Biochemist: The target is a TlpA disulfide reductase family protein from Achromobacter: NPPPPPLVLPDLSGREQKLAAWRGNVVIVSFWATWCDPCRDEIPLMSAMAKRHREEGLRLVAVNVGEALGKITTFLAKWPVAGTVLHDRNSTVSKKWDAVGLPANYLVDRGGSIRHWHLGALDWKAANVTSVVTRMLRA

The starting nanobody, numbered sequentially along its chain, is: QVQLVESGGGLVQAGGSLRLSCAASGINFDDLSMAWYRQDPGKQRALVARISLTGWARYDDSVKGRFTISRDNAKNTVHLQMNSLKPEDTAVYYCNAVTFLRGNQYWGQGTQVTVSS

Modelled complex:
Amino acid sequence: NPPPPPLVLPDLSGREQKLAAWRGNVVIVSFWATWCDPCRDEIPLMSAMAKRHREEGLRLVAVNVGEALGKITTFLAKWPVAGTVLHDRNSTVSKKWDAVGLPANYLVDRGGSIRHWHLGALDWKAANVTSVVTRMLRA
Amino acid sequence: QVQLVESGGGLVQAGGSLRLSCAASGINFDDLSMAWYRQDPGKQRALVARISLTGWARYDDSVKGRFTISRDNAKNTVHLQMNSLKPEDTAVYYCNAVTFLRGNQYWGQGTQVTVSS
Repeated sequence: NPPPPPLVLPDLSGREQKLAAWRGNVVIVSFWATWCDPCRDEIPLMSAMAKRHREEGLRLVAVNVGEALGKITTFLAKWPVAGTVLHDRNSTVSKKWDAVGLPANYLVDRGGSIRHWHLGALDWKAANVTSVVTRMLRA
Repeated sequence: QVQLVESGGGLVQAGGSLRLSCAASGINFDDLSMAWYRQDPGKQRALVARISLTGWARYDDSVKGRFTISRDNAKNTVHLQMNSLKPEDTAVYYCNAVTFLRGNQYWGQGTQVTVSS
């Protein structure tokens, strides 16, 4: 399991956030854009999962790929994310993470290693997905 | 028009090595995420290795430590160095390219790898 590339990006307030600061938590890192219909459909499901397992250490980090802040904030007013939203304005981090074919989803364990990744839509309610998350939380 | 052309397949004895190559044309190679997939008879294609635009490589667990994916952007090629080959590695290997963000996929025609015991 190779280490993920560095992820250091501003949140929507402009404050720098680092993936490394989430060590000790299981992190869903999800790359998305407002034009990506499957991304939109996944957001409430990922948010529900993150809320359900928050006290067990599950966190959602949603990285917007290449869009203007106003477009992001308008979208999030209708489709809120239960987690931290980061702004990859120039797509630099998204390129390093190989976030082709949005949505791109990565499950990062408590030690910062990617254990699972998926390019394309996931069914976040499916038993095979939920069991992976639960197993990572117990580890 | 976009073309991916594989080469380097063939027959090799167990324990041997092969180097697969894939040449891309008709598209800006620097914008491509490149991968190798395999297909066993009667099965769906399965990811073997993938390399990002910037060189971040990932592998299926069954090939870690034996296979290395690499890219040469100057020659518009991606390679799969296959060492310590096993009969289980026998398959048709396909080059795959995916454009950043839009996710358009392109496939080569495949190259046969056969590993005899």

Structural biologist: Every structure and outcome here is a computed prediction, not a laboratory measurement.

Biochemist: True or false: R50N+L101D would outperform the starting design.

Structural biologist: False, it is predicted to do far worse. The binder's Arg50 in CDR2 lies against target Trp117, and its Leu101 in CDR3 against target Trp35, Val65 and Leu102. The variant has no reliable placement, perhaps because it shortens one contact and puts a charge into a greasy patch.

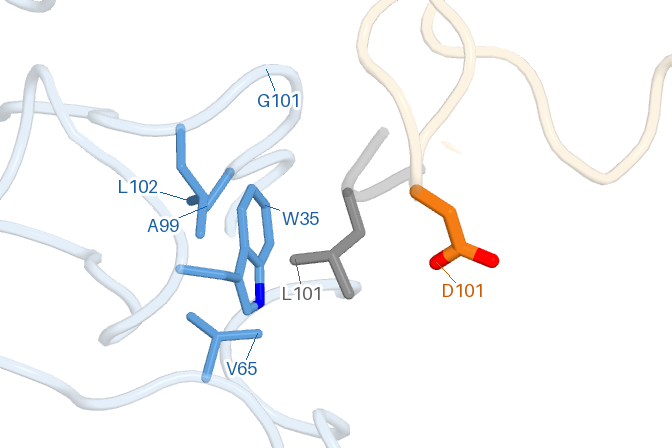
L101D near target Trp35, Val65 and Leu102, with the old side chain gray, the new one orange and target residues blue. Only one of the repeated predictions is pictured each time, with dashes for its possible hydrogen bonds; the description keeps to bonds found in a majority of the models.

Biochemist: Would R50H+L101D disrupt binding?

Structural biologist: Yes, severely in the prediction, again with no dependable pose. Histidine fares no better than asparagine, but the shared aspartate could mask any difference.

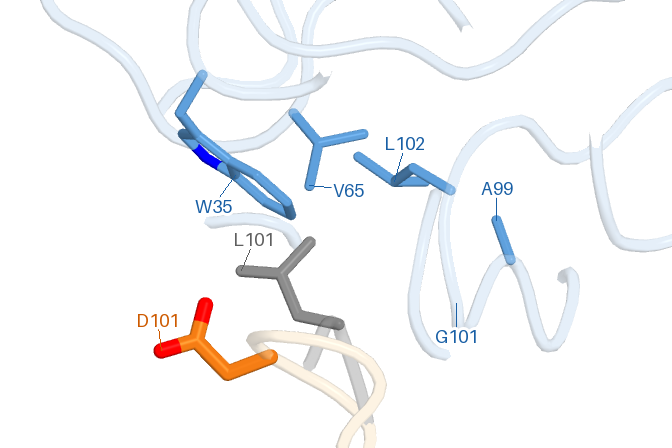
L101D beside target Trp35, Val65 and Leu102.

Biochemist: Is T99N+F100Q an improvement?

Structural biologist: No, a large predicted setback. In CDR3, Thr99 only grazes target Val100, but Phe100 nestles among target Ser91, Ser94, Lys95, Ala99 and Val100. The complex becomes uncertain, plausibly because glutamine cannot replace that broad nonpolar ring.

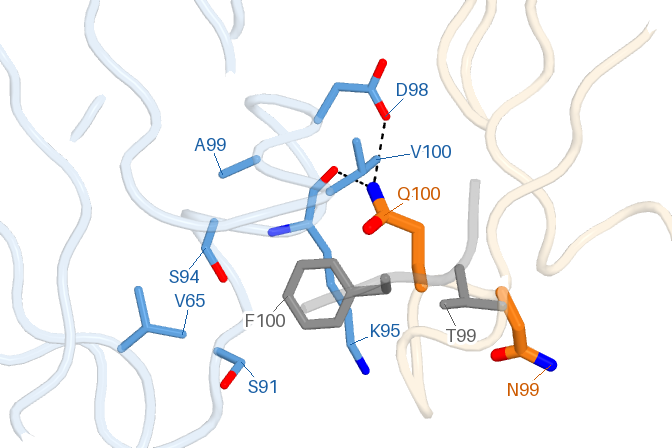
T99N+F100Q with target Ser94, Lys95, Ala99 and Val100.

Biochemist: Would you expect A57G+Q105E to destabilise the complex?

Structural biologist: No, predicted stability is about the same. Binder position 57 brushes target Pro2 with either residue, and position 105 makes no lasting contact. The starting sequence remains the working design.

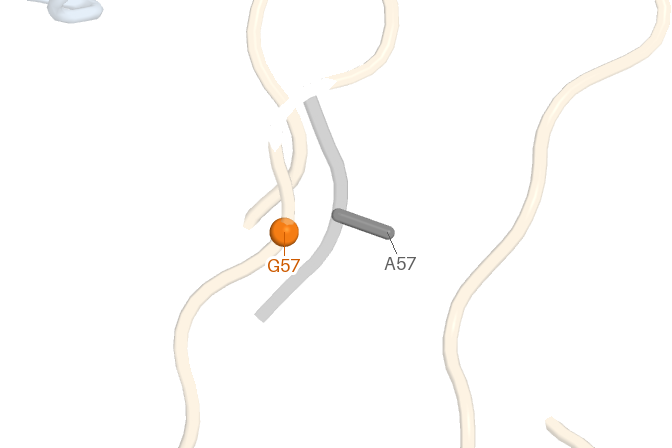
A57G, with no target residue close enough to draw.

Biochemist: Does V98M+F100W improve binding?

Structural biologist: Yes, predicted binding improves, and this becomes the working design. In CDR3, Met98 keeps valine's contact with target Val100, while Trp100 retains phenylalanine's partners and adds target Val65. The binder's Arg102 also reaches target Trp35. Fuller nonpolar packing may explain the gain, though neither mutation can be credited alone.

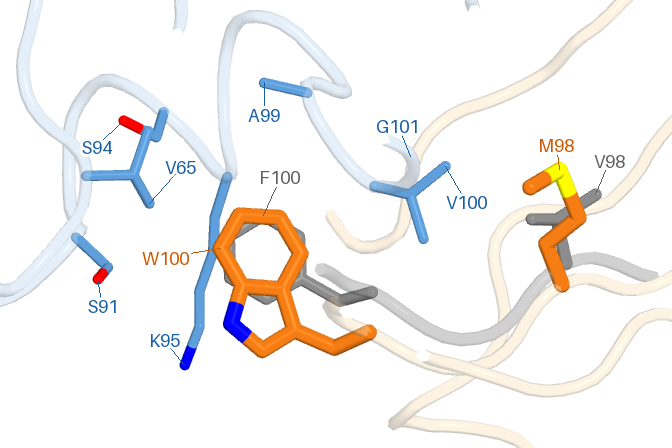
V98M+F100W among target Val65, Ser94, Lys95 and Val100.

Biochemist: Is S52V+L101E a poorer binder than the working design?

Structural biologist: Yes, far poorer in the prediction, with no settled pose. Ser52 in CDR2 sits against target Asp98, and Leu101 now supplements its packing with a backbone hydrogen bond to target Val100. A greasy group beside a carboxylate and a charge beside hydrophobic residues both look mismatched.

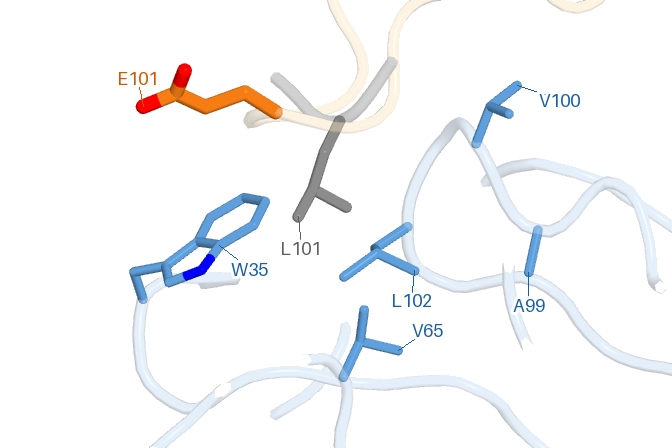
L101E near target Trp35, Val65 and Leu102.

Biochemist: True or false: R50L+L101I would outperform the working design.

Structural biologist: False, it is expected to fall far behind and cannot be placed reliably. Arg50 currently touches target Trp117 and Leu119. Both replacements are hydrophobic, so greasiness alone seems insufficient: arginine's reach or charge may matter, or leucine's shape at 101.

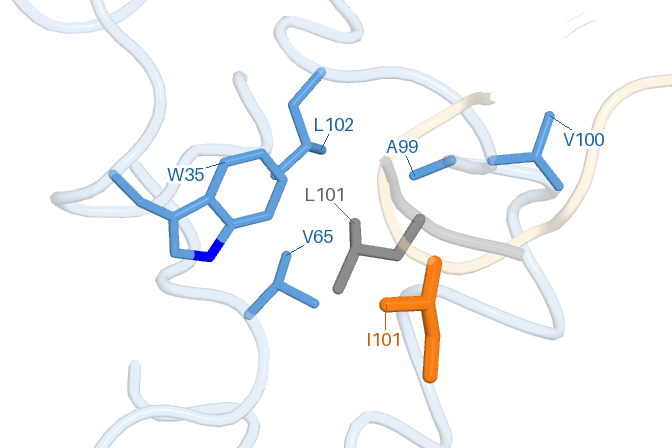
L101I beside target Trp35, Val65 and Leu102.

Biochemist: Would S33N+R102F disrupt binding?

Structural biologist: Yes, predicted binding suffers badly, leaving no trustworthy pose. Ser33 in CDR1 hydrogen-bonds to target Asp98 and touches target Val100, while Arg102 rests on target Trp35. Asparagine may crowd the serine's site, but the phenylalanine could also be responsible.

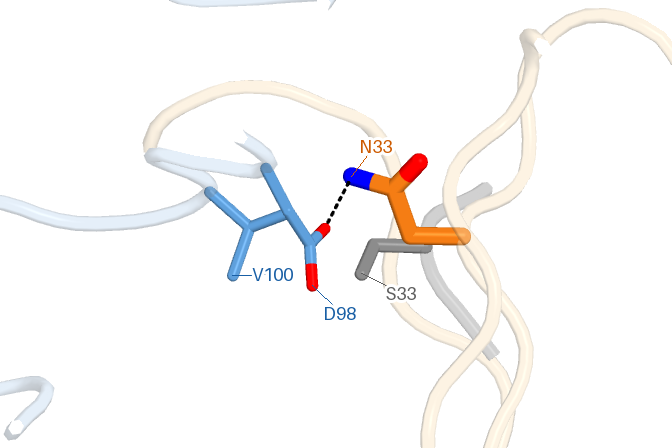
S33N with target Asp98 and Val100.

Biochemist: Is T54S+Y59W an improvement?

Structural biologist: No, the prediction is roughly equal, so neither CDR2 mutation is kept. Ser54 gives up threonine's faint contact with target Lys95 and Lys96. Trp59 reaches target Asn1 and Pro2, where tyrosine had no steady partner, and the binder's Trp56 picks up target Asp98. Touching a possibly mobile chain end may be worth little.

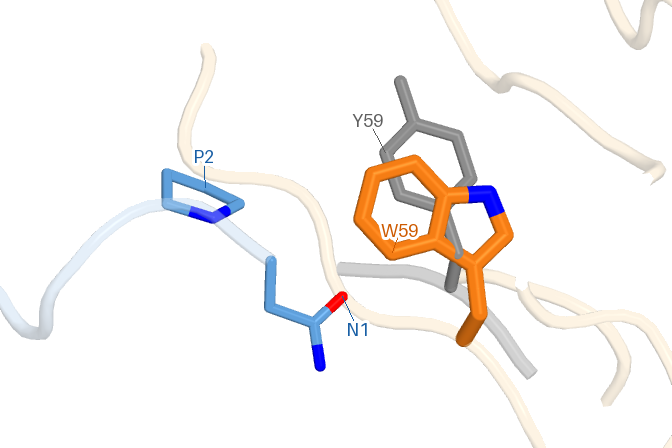
Y59W beside target Asn1 and Pro2.

Biochemist: Would you expect S33N+T54V to destabilise the complex?

Structural biologist: Yes, it is predicted to be far less stable. Yet Asn33 keeps the hydrogen bond to target Asp98, Val54 settles against target Lys96, and the binder's Arg50 gains a salt bridge to that same aspartate. Leu101 does lose its backbone bond to target Val100, hinting at a shifted CDR3, but the contacts hardly explain so large a drop.

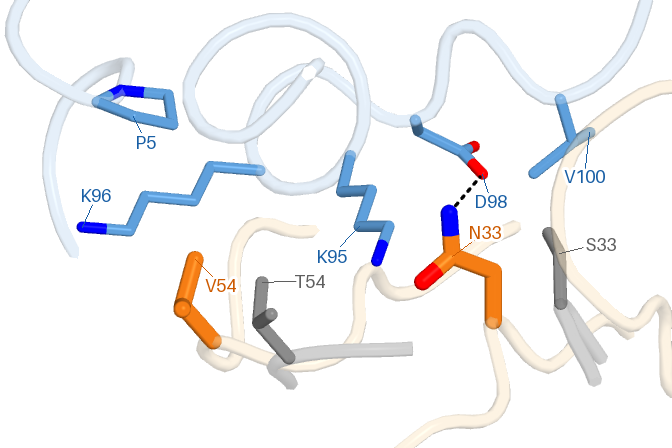
S33N+T54V near target Lys96, Asp98 and Val100.

Biochemist: Does R50N+S52D improve binding?

Structural biologist: No, predicted binding declines sharply and the placement is uncertain. The pair removes the long, positive side chain touching target Trp117 and Leu119 and puts a negative one beside target Asp98, where repulsion is likely.

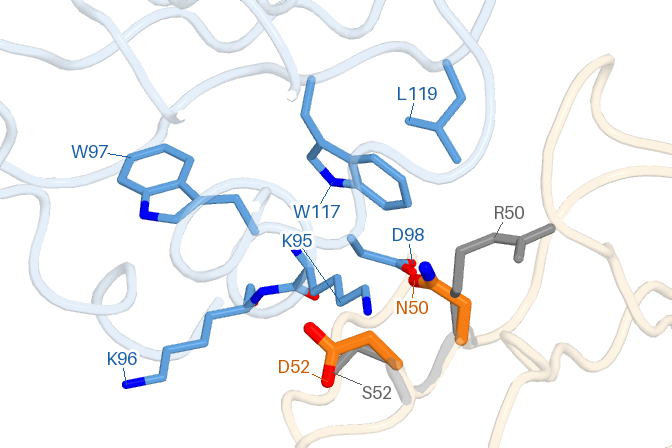
R50N+S52D laid onto the earlier design's pose, with target Asp98, Trp117 and Leu119.

Biochemist: Is R58G+L101F a poorer binder?

Structural biologist: Yes, much poorer by prediction, with no convincing pose. Arg58 in CDR2 forms a salt bridge with target Asp98 and lies against target Trp117, and glycine can do neither. That loss could suffice, so phenylalanine's fit at 101 stays unresolved.

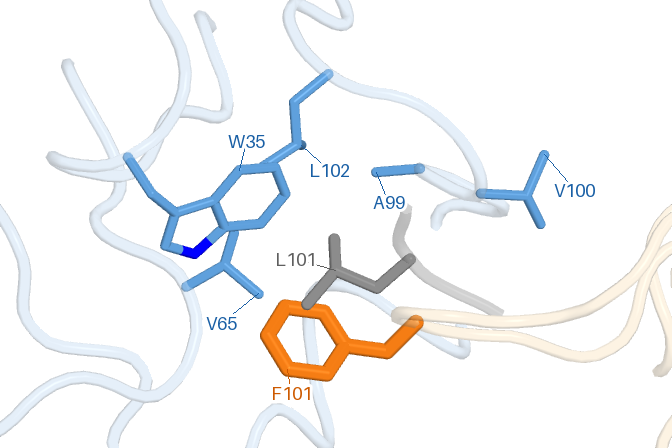
L101F near target Trp35, Val65 and Leu102.

Biochemist: True or false: A57G+R102K would outperform the working design.

Structural biologist: True, it is predicted to bind better, and both mutations carry forward. Gly57 still just skims target Pro2, Lys102 drops arginine's contact with target Trp35, and Leu101 gains packing against target Val100. A57G appeared earlier in a tie, which hints at the lysine letting CDR3 settle, but its partner and background differed then.

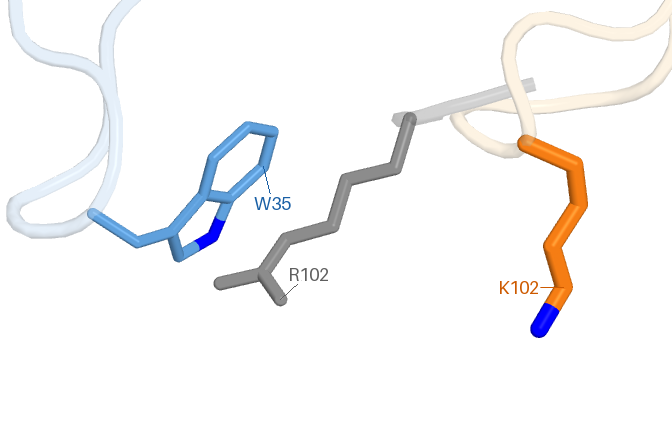
R102K with target Trp35.

Biochemist: Would T54V+W100Y disrupt binding?

Structural biologist: Yes, the predicted loss is large. Val54 touches target Lys96, as threonine now does. Tyr100 keeps only target Lys95, losing Ser94, Ala99 and Val100 there. The binder's Leu101 also leaves target Trp35 and Val100, and its Arg50 leaves target Leu119. Tyrosine's hydroxyl may fit poorly, although T54V has now featured in two steep declines.

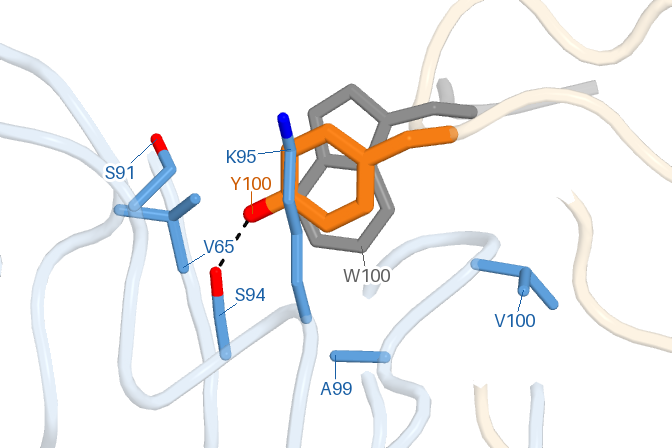
W100Y among target Ser94, Lys95, Ala99 and Val100.

Biochemist: Is S33N+S52N an improvement?

Structural biologist: No, it is predicted to be far worse, with no reliable arrangement. Both binder serines adjoin target Asp98. Asparagine preserves polarity but adds bulk, suggesting that space there is tight.

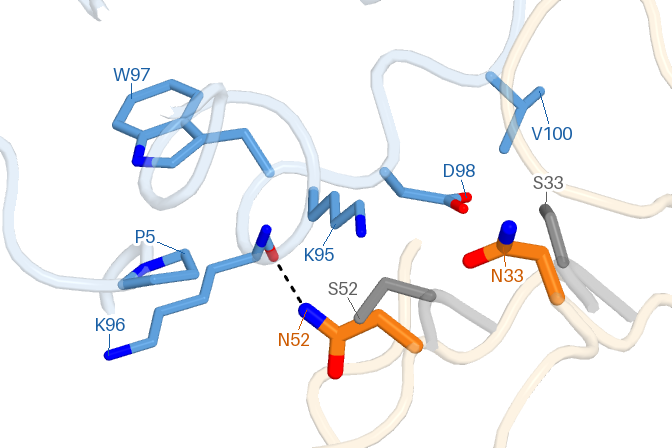
S33N+S52N around target Asp98 and Val100.

Biochemist: Would you expect R50F+M98F to destabilise the complex?

Structural biologist: Yes, heavily, according to the prediction, which finds no firm pose. Arg50 now contacts target Asp98 and Leu119, and Met98 contacts target Val100. Rigid rings may not fit where flexible chains do, and a positive charge near the aspartate disappears.

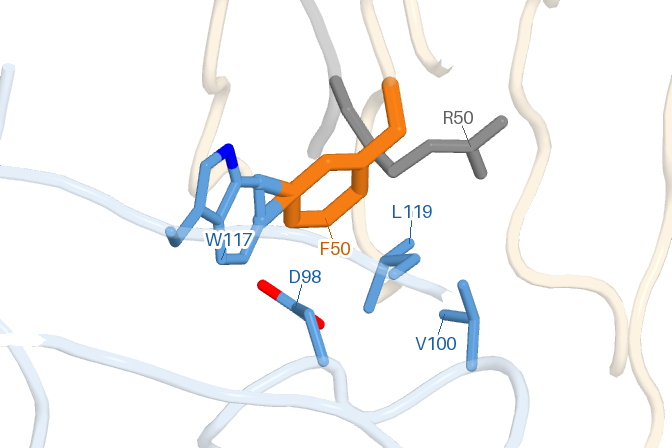
R50F near target Asp98, Trp117 and Leu119.

Biochemist: Does L53Y+W100F improve binding?

Structural biologist: Yes, predicted binding improves, and both are kept. In CDR2, Leu53 only grazes target Lys95 and Asp98, whereas Tyr53 lies against target Lys95 and Lys96, whose long carbon chains suit a ring. The restored Phe100 keeps tryptophan's current partners and adds target Ser91, while the binder's Asp31 gains a salt bridge to target Lys95. These gains apparently outweigh losing Trp56's hydrogen bond to the target's Pro3 backbone and Leu101's contact with target Trp35.

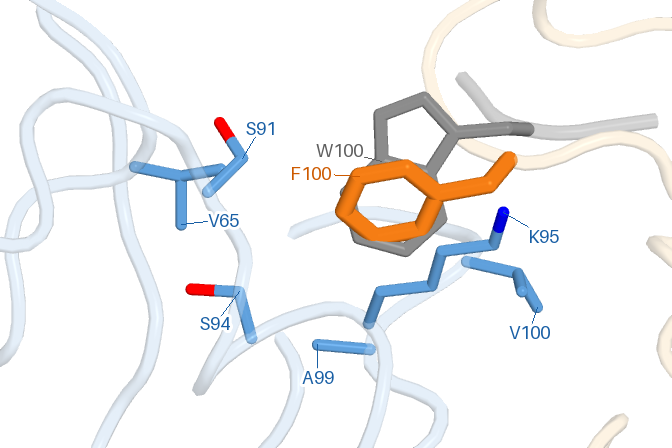
W100F among target Ser91, Ser94, Lys95 and Val100.

Biochemist: Which design is best overall?

Structural biologist: That last one, L53Y+A57G+V98M+R102K relative to the start. It has a confidently modelled interface and far better predicted binding: QVQLVESGGGLVQAGGSLRLSCAASGINFDDLSMAWYRQDPGKQRALVARISYTGWGRYDDSVKGRFTISRDNAKNTVHLQMNSLKPEDTAVYYCNAMTFLKGNQYWGQGTQVTVSS

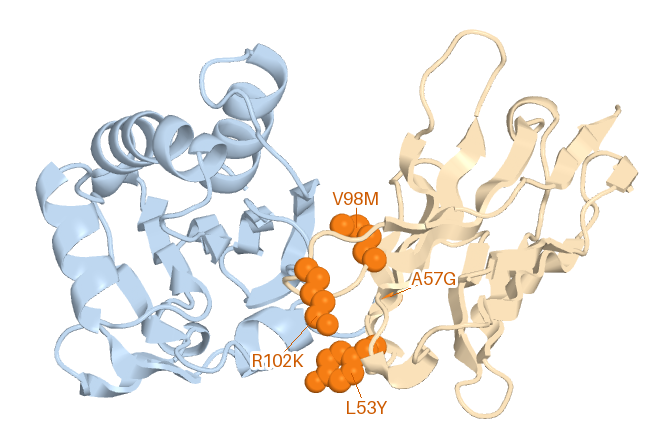
The final complex, with the target pale blue, the binder pale orange and side chains differing from the start as orange spheres.

Biochemist: What does this target want from a binder?

Structural biologist: The predictions favor surrounding target Asp98 with small serines at binder positions 33 and 52 and a salt bridge from Arg58. The binder's Leu47 and Arg58 cover target Trp117, Arg50 reaches target Leu119, and Trp56 spans the target's N-terminal prolines, Trp97, Tyr106 and Ile114.

They also favor phenylalanine or tryptophan at binder position 100, against target Ser94, Lys95, Ala99 and Val100, with a flexible nonpolar Met98 alongside. The target's Lys95 and Lys96 suit an aromatic at binder position 53, with Asp31 supplying an opposite charge to the former.

Avoid added bulk or negative charge beside target Asp98, and glutamine or tyrosine at binder position 100. Keep the binder's Arg50, Arg58 and Leu101, although that leucine is not among the final contacts. Every variant replacing one of them is predicted to do far worse, but mutations always come in pairs here, so each residue's role remains an inference.